# Nanobody mutations against an LprI family protein

The target is a lysozyme inhibitor LprI family protein from Undibacterium.

Target sequence: MKSVHIAILALFYTLATTAAQAEIVCANINTPQEEARCMAGEVDKANKKLSSYLQAAKSRLQQEDDNKLDLDATQRAWENYRSAHCDDVYTYWASGSIRYRQSAQCQLDLTLTRTRDVWQAYLTFADSTPALLPAP

Starting nanobody, numbered sequentially along the chain: QVQLQESGGGLVQPGGSLRLSCAASGSISDFFEVGWYRQPPGKQREWVATIYKYIPNLYADSVKGRFAISRDNAKNTVYLQMNDLKPEDTAVYYCNAAEDDVESWGQGTQVTVSS

All structures and binding outcomes here are predictions, with no experiment behind them.

## Variant 1

Problem: What is the verdict on mutating the binder's phenylalanine 32 to tyrosine, tyrosine 52 to histidine, asparagine 57 to glutamine and alanine 98 to glycine?

Solution: Strongly detrimental to predicted binding, so the starting design remains the baseline. There, binder Phe32 in CDR1 rests on target Ala40 and Asp44, and binder Tyr52 in CDR2 covers target Ala36, Arg37 and Ala40. Polar histidine may suit these alanines poorly, but the variant has no reliable pose to inspect.

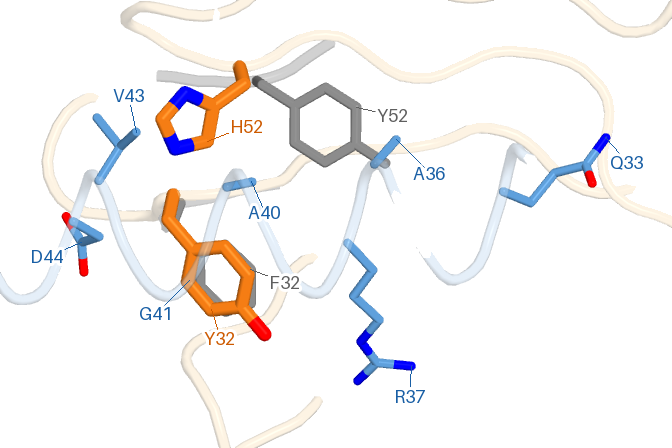
Tyrosine 52 to histidine and phenylalanine 32 to tyrosine near target Arg37, Ala40 and Asp44, with old side chains gray, new ones orange and target residues blue. Only one of the repeated predictions is pictured each time, with dashes for its possible hydrogen bonds; the text follows the consensus of the predictions, so the two can differ.

## Variant 2

Problem: True or false: predicted binding stays about equal with glutamate 33 to histidine, tyrosine 54 to alanine, asparagine 57 to tryptophan and glutamate 99 to tyrosine?

Solution: False; it is predicted to be far worse, with no convincing placement. The binder gives up two glutamates that pair with target Arg37 and Lys48, plus a ring lying against target Val43 and Asn47. Any of these losses could matter.

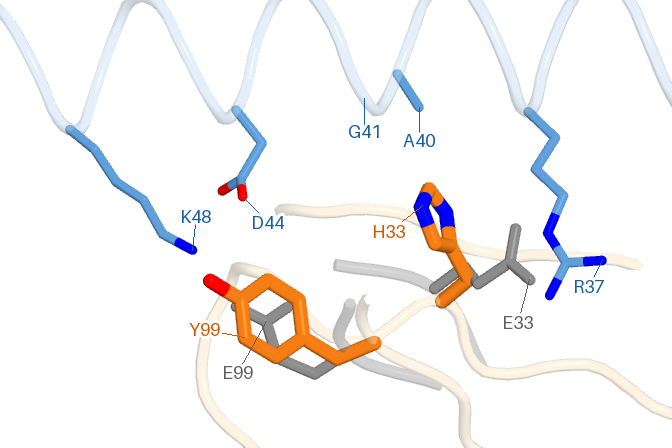
Glutamate 33 to histidine and glutamate 99 to tyrosine, overlaid on the baseline pose near target Arg37 and Lys48.

## Variant 3

Problem: Is complex formation favoured or disfavoured by phenylalanine 32 to serine?

Solution: Favoured in the prediction, and this becomes the baseline. Serine only grazes target Asp44, where the ring lay against both Ala40 and Asp44. Binder Leu58 gains contact with target Pro32, while binder Asp100 loses its salt bridge to target Lys48. An aromatic ring may fit awkwardly here, though the contacts do not clearly explain the gain.

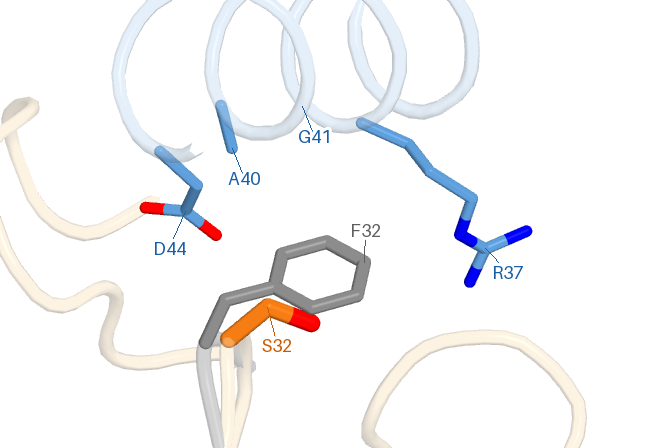
Phenylalanine 32 to serine beside target Ala40 and Asp44.

## Variant 4

Problem: Are tyrosine 52 to phenylalanine, asparagine 57 to aspartate and leucine 58 to methionine likely to make the binder stickier?

Solution: Yes, it is predicted to be stickier, and all three CDR2 mutations enter the baseline. Binder Phe52 still covers target Ala36 and Ala40, which need no hydroxyl, and flexible Met58 keeps leucine's contacts with target Pro32, Gln33 and Tyr100. Binder Asp57 gains a backbone hydrogen bond to target Tyr100, and binder Tyr37 and Asn96 now bond to target Gln33 and Arg37, respectively. The loop may sit better overall, but no single mutation can be credited.

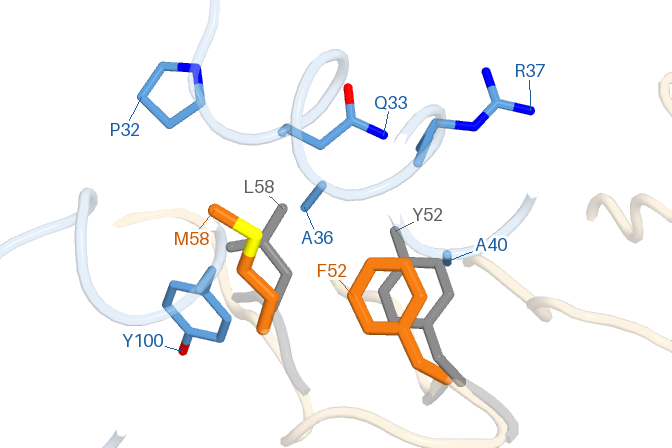
Leucine 58 to methionine and tyrosine 52 to phenylalanine near target Pro32, Ala36, Ala40 and Tyr100.

## Variant 5

Problem: What is the verdict on tyrosine 54 to aspartate, proline 56 to tryptophan, aspartate 57 to valine and alanine 98 to phenylalanine?

Solution: Very detrimental in the prediction, which yields no trustworthy complex. A charge replaces the binder's ring beside target Val43, and a bulky indole replaces its compact proline against target Tyr90. Either could unsettle CDR2.

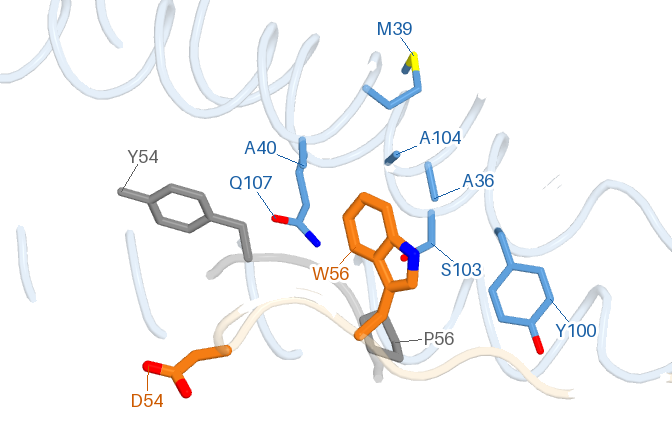
Proline 56 to tryptophan and tyrosine 54 to aspartate near target Tyr100, Ser103 and Gln107.

## Variant 6

Problem: True or false: predicted binding stays about equal with aspartate 30 to serine, serine 32 to isoleucine and aspartate 100 to glycine?

Solution: True, and the baseline stays. Binder Ile32 adds contact with target Ala40, while binder Ser30 makes no steady contact. Removing binder Asp100 ends both an attraction to target Lys48 and a repulsion from target Asp44, which may cancel.

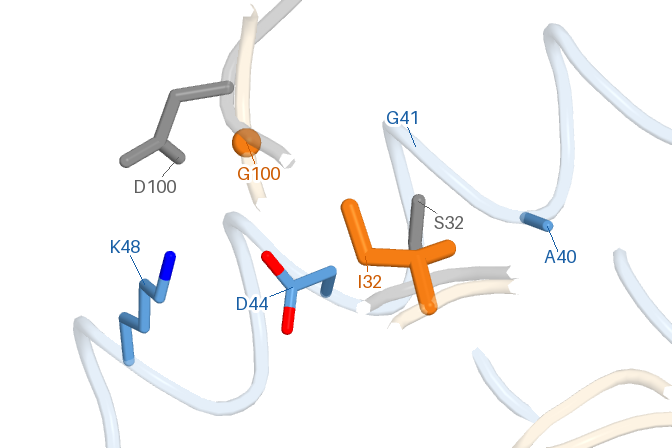
Serine 32 to isoleucine and aspartate 100 to glycine near target Ala40, Asp44 and Lys48.

## Variant 7

Problem: Is complex formation favoured or disfavoured by glutamate 33 to aspartate, tyrosine 54 to proline and aspartate 100 to glutamate?

Solution: Disfavoured, as computed. Both binder acids keep their salt bridges, to target Arg37 and Lys48. Binder Pro54 retains the backbone hydrogen bond to target Gln107 and touches Ala40 and Val43, but no longer reaches Asn47. The missing aromatic surface is a plausible cause.

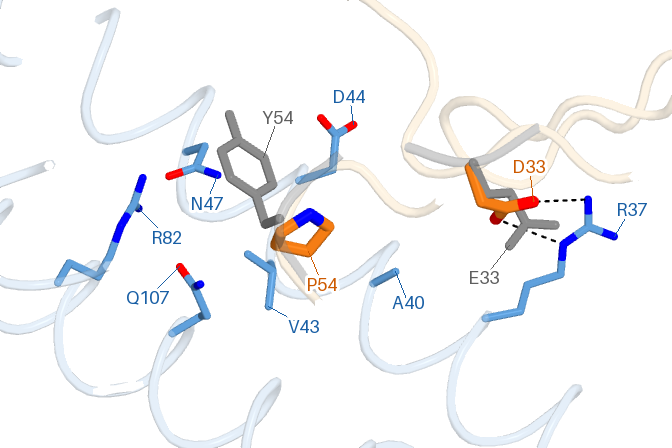
Tyrosine 54 to proline and glutamate 33 to aspartate near target Arg37, Val43, Asn47 and Gln107.

## Variant 8

Problem: Are serine 32 to asparagine, proline 56 to leucine, aspartate 57 to glycine and glutamate 99 to leucine likely to make the binder stickier?

Solution: No, it is expected to be far less sticky. Binder Leu99 cannot form glutamate's salt bridge with target Lys48, and the backbone bond from binder position 57 moves from target Tyr100 to Tyr90. Losing proline and gaining glycine may also loosen CDR2.

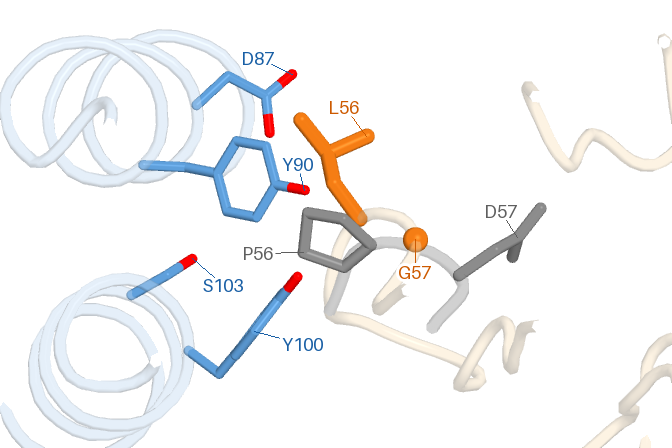
Proline 56 to leucine and aspartate 57 to glycine near target Asp87, Tyr90 and Tyr100.

## Variant 9

Problem: What is the verdict on isoleucine 55 to leucine?

Solution: Neutral in the prediction, so the baseline keeps isoleucine. Both CDR2 side chains touch target Ala104, and leucine also reaches Ala40. These small nonpolar neighbours appear to accept either isomer.

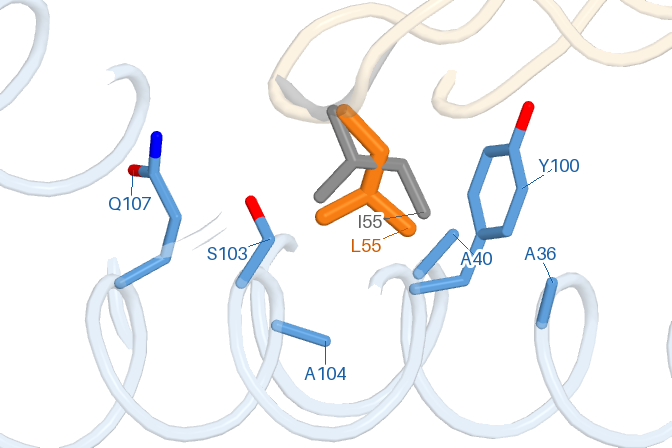
Isoleucine 55 to leucine near target Ala40 and Ala104.

## Variant 10

Problem: True or false: predicted binding stays about equal with tyrosine 54 to tryptophan, isoleucine 55 to leucine and aspartate 101 to tyrosine?

Solution: True, and none is carried forward. Binder Trp54 keeps an aromatic face on target Val43 and Asn47 and adds a hydrogen bond to Asp44. Binder Leu55 meets target Ala40, Ser103 and Ala104. In CDR3, Tyr101 trades a salt bridge with target Lys45 for hydrogen bonds to target Cys38 and Glu42. The extra contacts bring no net gain.

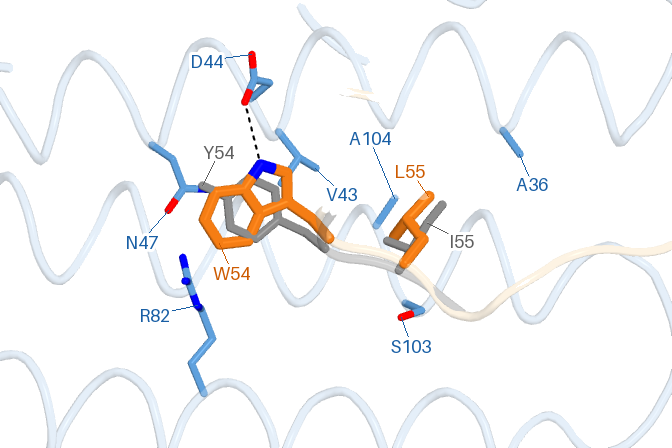
Tyrosine 54 to tryptophan and isoleucine 55 to leucine near target Val43, Asp44 and Ala104.

## Variant 11

Problem: Is complex formation favoured or disfavoured by serine 32 to tryptophan, methionine 58 to tyrosine, glutamate 99 to tyrosine and aspartate 100 to phenylalanine?

Solution: Heavily disfavoured in the prediction, with no dependable pose. Both CDR3 acids that pair with target Lys48 disappear. The new rings at binder positions 32 and 58 may also crowd target Asp44 and Tyr100.

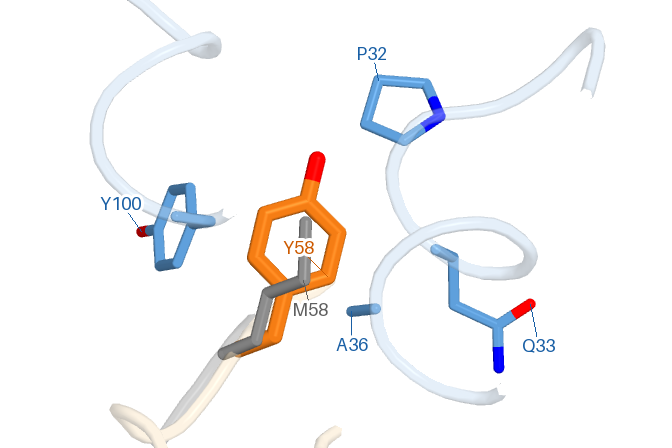
Methionine 58 to tyrosine near target Pro32, Gln33 and Tyr100.

## Variant 12

Problem: Are serine 32 to asparagine, isoleucine 55 to glutamate and aspartate 101 to tyrosine likely to make the binder stickier?

Solution: No, it is predicted to be much less sticky, and its placement is uncertain. Binder Tyr101 is tolerated in variant 10, which points toward the other two mutations. Burying a charge beside target Ala104 would probably be costly, though binder Asn32 may contribute.

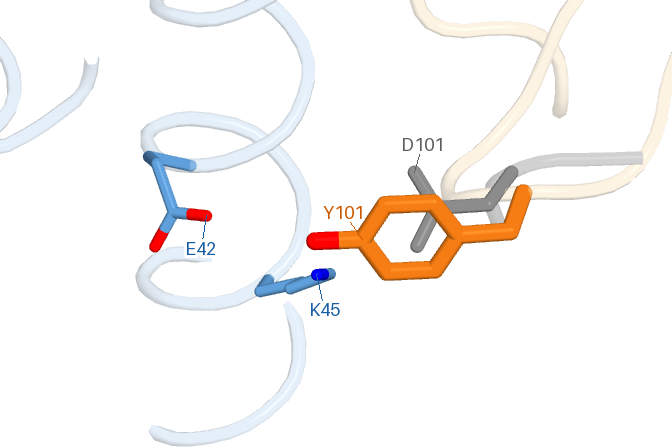
Aspartate 101 to tyrosine, overlaid on the baseline pose near target Glu42 and Lys45.

## Variant 13

Problem: What is the verdict on isoleucine 28 to valine?

Solution: Neutral, as modelled, and the baseline stands. Neither CDR1 side chain makes lasting contact with the target, so trimming one carbon probably matters little.

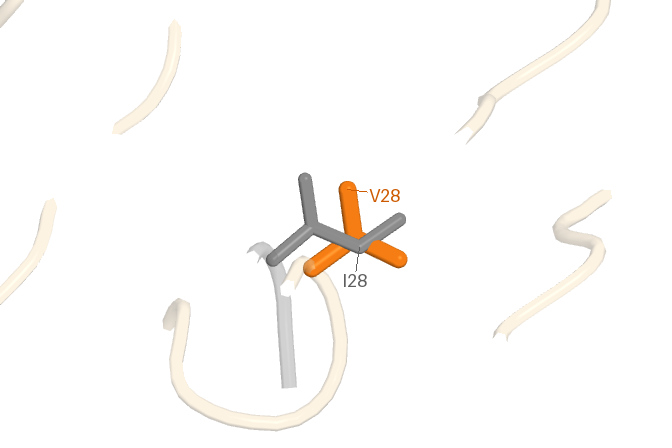
Isoleucine 28 to valine, with no target residue near enough to draw.

## Variant 14

Problem: True or false: predicted binding stays about equal with aspartate 30 to asparagine, aspartate 57 to alanine, methionine 58 to phenylalanine and aspartate 101 to glutamate?

Solution: False; predicted binding is far worse. Binder Ala57 loses the backbone bond to target Tyr100, and binder Phe58 exchanges target Gln33 for Ala36. Binder Glu101 keeps its charge yet loses target Lys45, suggesting that a salt bridge also needs suitable geometry. These losses may add up.

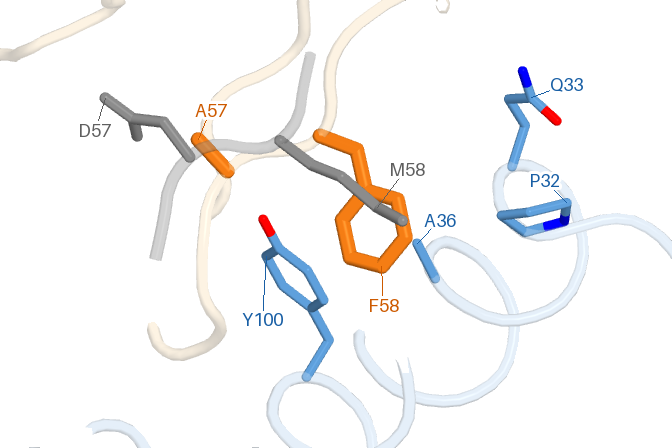
Methionine 58 to phenylalanine and aspartate 57 to alanine near target Gln33, Ala36 and Tyr100.

## Variant 15

Problem: Is complex formation favoured or disfavoured by phenylalanine 31 to methionine, glutamate 33 to serine, isoleucine 55 to leucine and alanine 98 to aspartate?

Solution: Favoured in the prediction, and all four join the baseline. The salt bridge to target Arg37 passes from binder position 33 in CDR1 to Asp98 in CDR3. Binder Phe52 now leans on that arginine, and framework Tyr37 switches from target Gln33 to hydrogen bonds with Glu34 and Arg37. Binder Met31 makes no steady contact, and Leu55 is neutral alone in variant 9. The rearrangement around the arginine is therefore a likely explanation, though no variant isolates it.

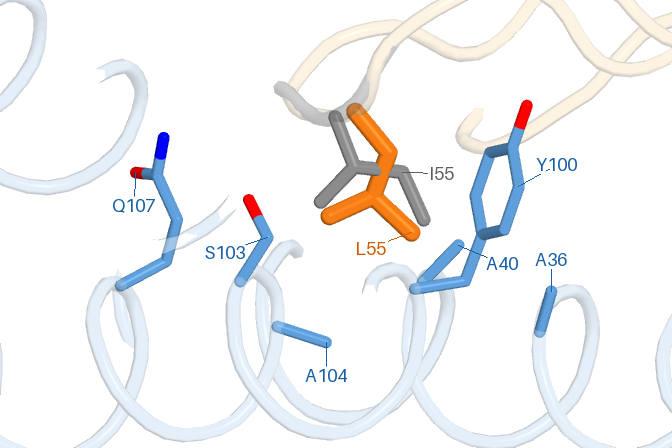
Isoleucine 55 to leucine near target Ala40, Ser103 and Ala104.

## Variant 16

Problem: Are serine 32 to asparagine, tyrosine 54 to serine, proline 56 to lysine and methionine 58 to arginine likely to make the binder stickier?

Solution: No, it is computed to be far less sticky. Binder Ser54 loses the ring's contacts with target Val43, Asp44 and Asn47, and binder Arg58 lets go of target Pro32 and Gln33. A new salt bridge from binder Lys56 to target Asp87 apparently cannot compensate.

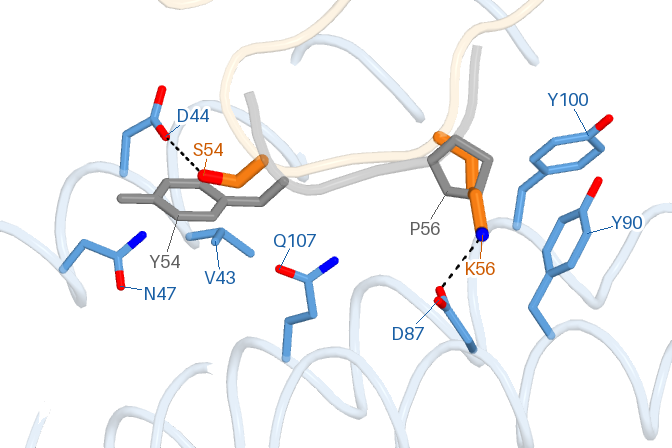
Tyrosine 54 to serine and proline 56 to lysine near target Val43, Asn47, Asp87 and Tyr90.

## What the predictions favour

The best design is variant 15, which also carries the mutations of variants 3 and 4. It has a confidently modelled interface and far better predicted binding than the start.

Its sequence: QVQLQESGGGLVQPGGSLRLSCAASGSISDMSSVGWYRQPPGKQREWVATIFKYLPDMYADSVKGRFAISRDNAKNTVYLQMNDLKPEDTAVYYCNADEDDVESWGQGTQVTVSS

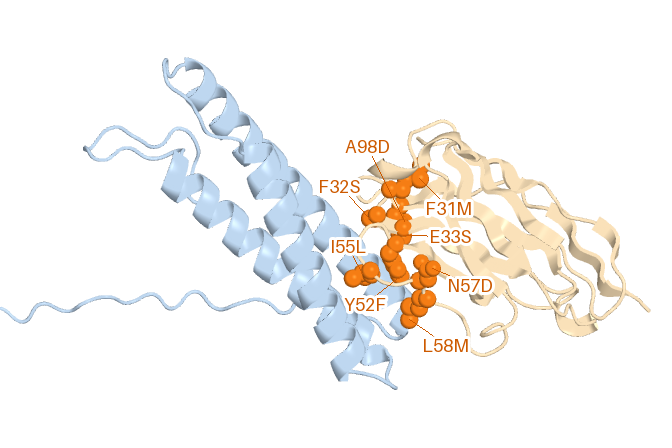
The whole final complex, with the target pale blue, the binder pale orange and side chains that differ from the start as orange spheres.

The binder's CDR2 carries much of the interface. The predictions favour phenylalanine at 52 over target Ala36, Arg37 and Ala40, an aromatic at 54 against target Val43 and Asn47, and leucine or isoleucine at 55 beside target Ala104. They also favour proline at 56 on target Tyr90, aspartate at 57 with its backbone bonded to target Tyr100, and methionine at 58 against target Pro32, Gln33 and Tyr100.

Around this core, the preferred binder has small serines at 32 and 33, a hydrogen-bonding Tyr37 and complementary charges. Its Asp98 and Glu103 pair with target Arg37, its Asp100 with target Lys48, its Asp101 with target Lys45, and its Lys53 with target Asp44.

The predictions discourage aromatics at binder positions 32 and 58, small residues at 54, a charge at 55, replacing Pro56, and removing both acids near target Lys48. Apart from phenylalanine at 32, these warnings come from combined mutations, so each remains an inference.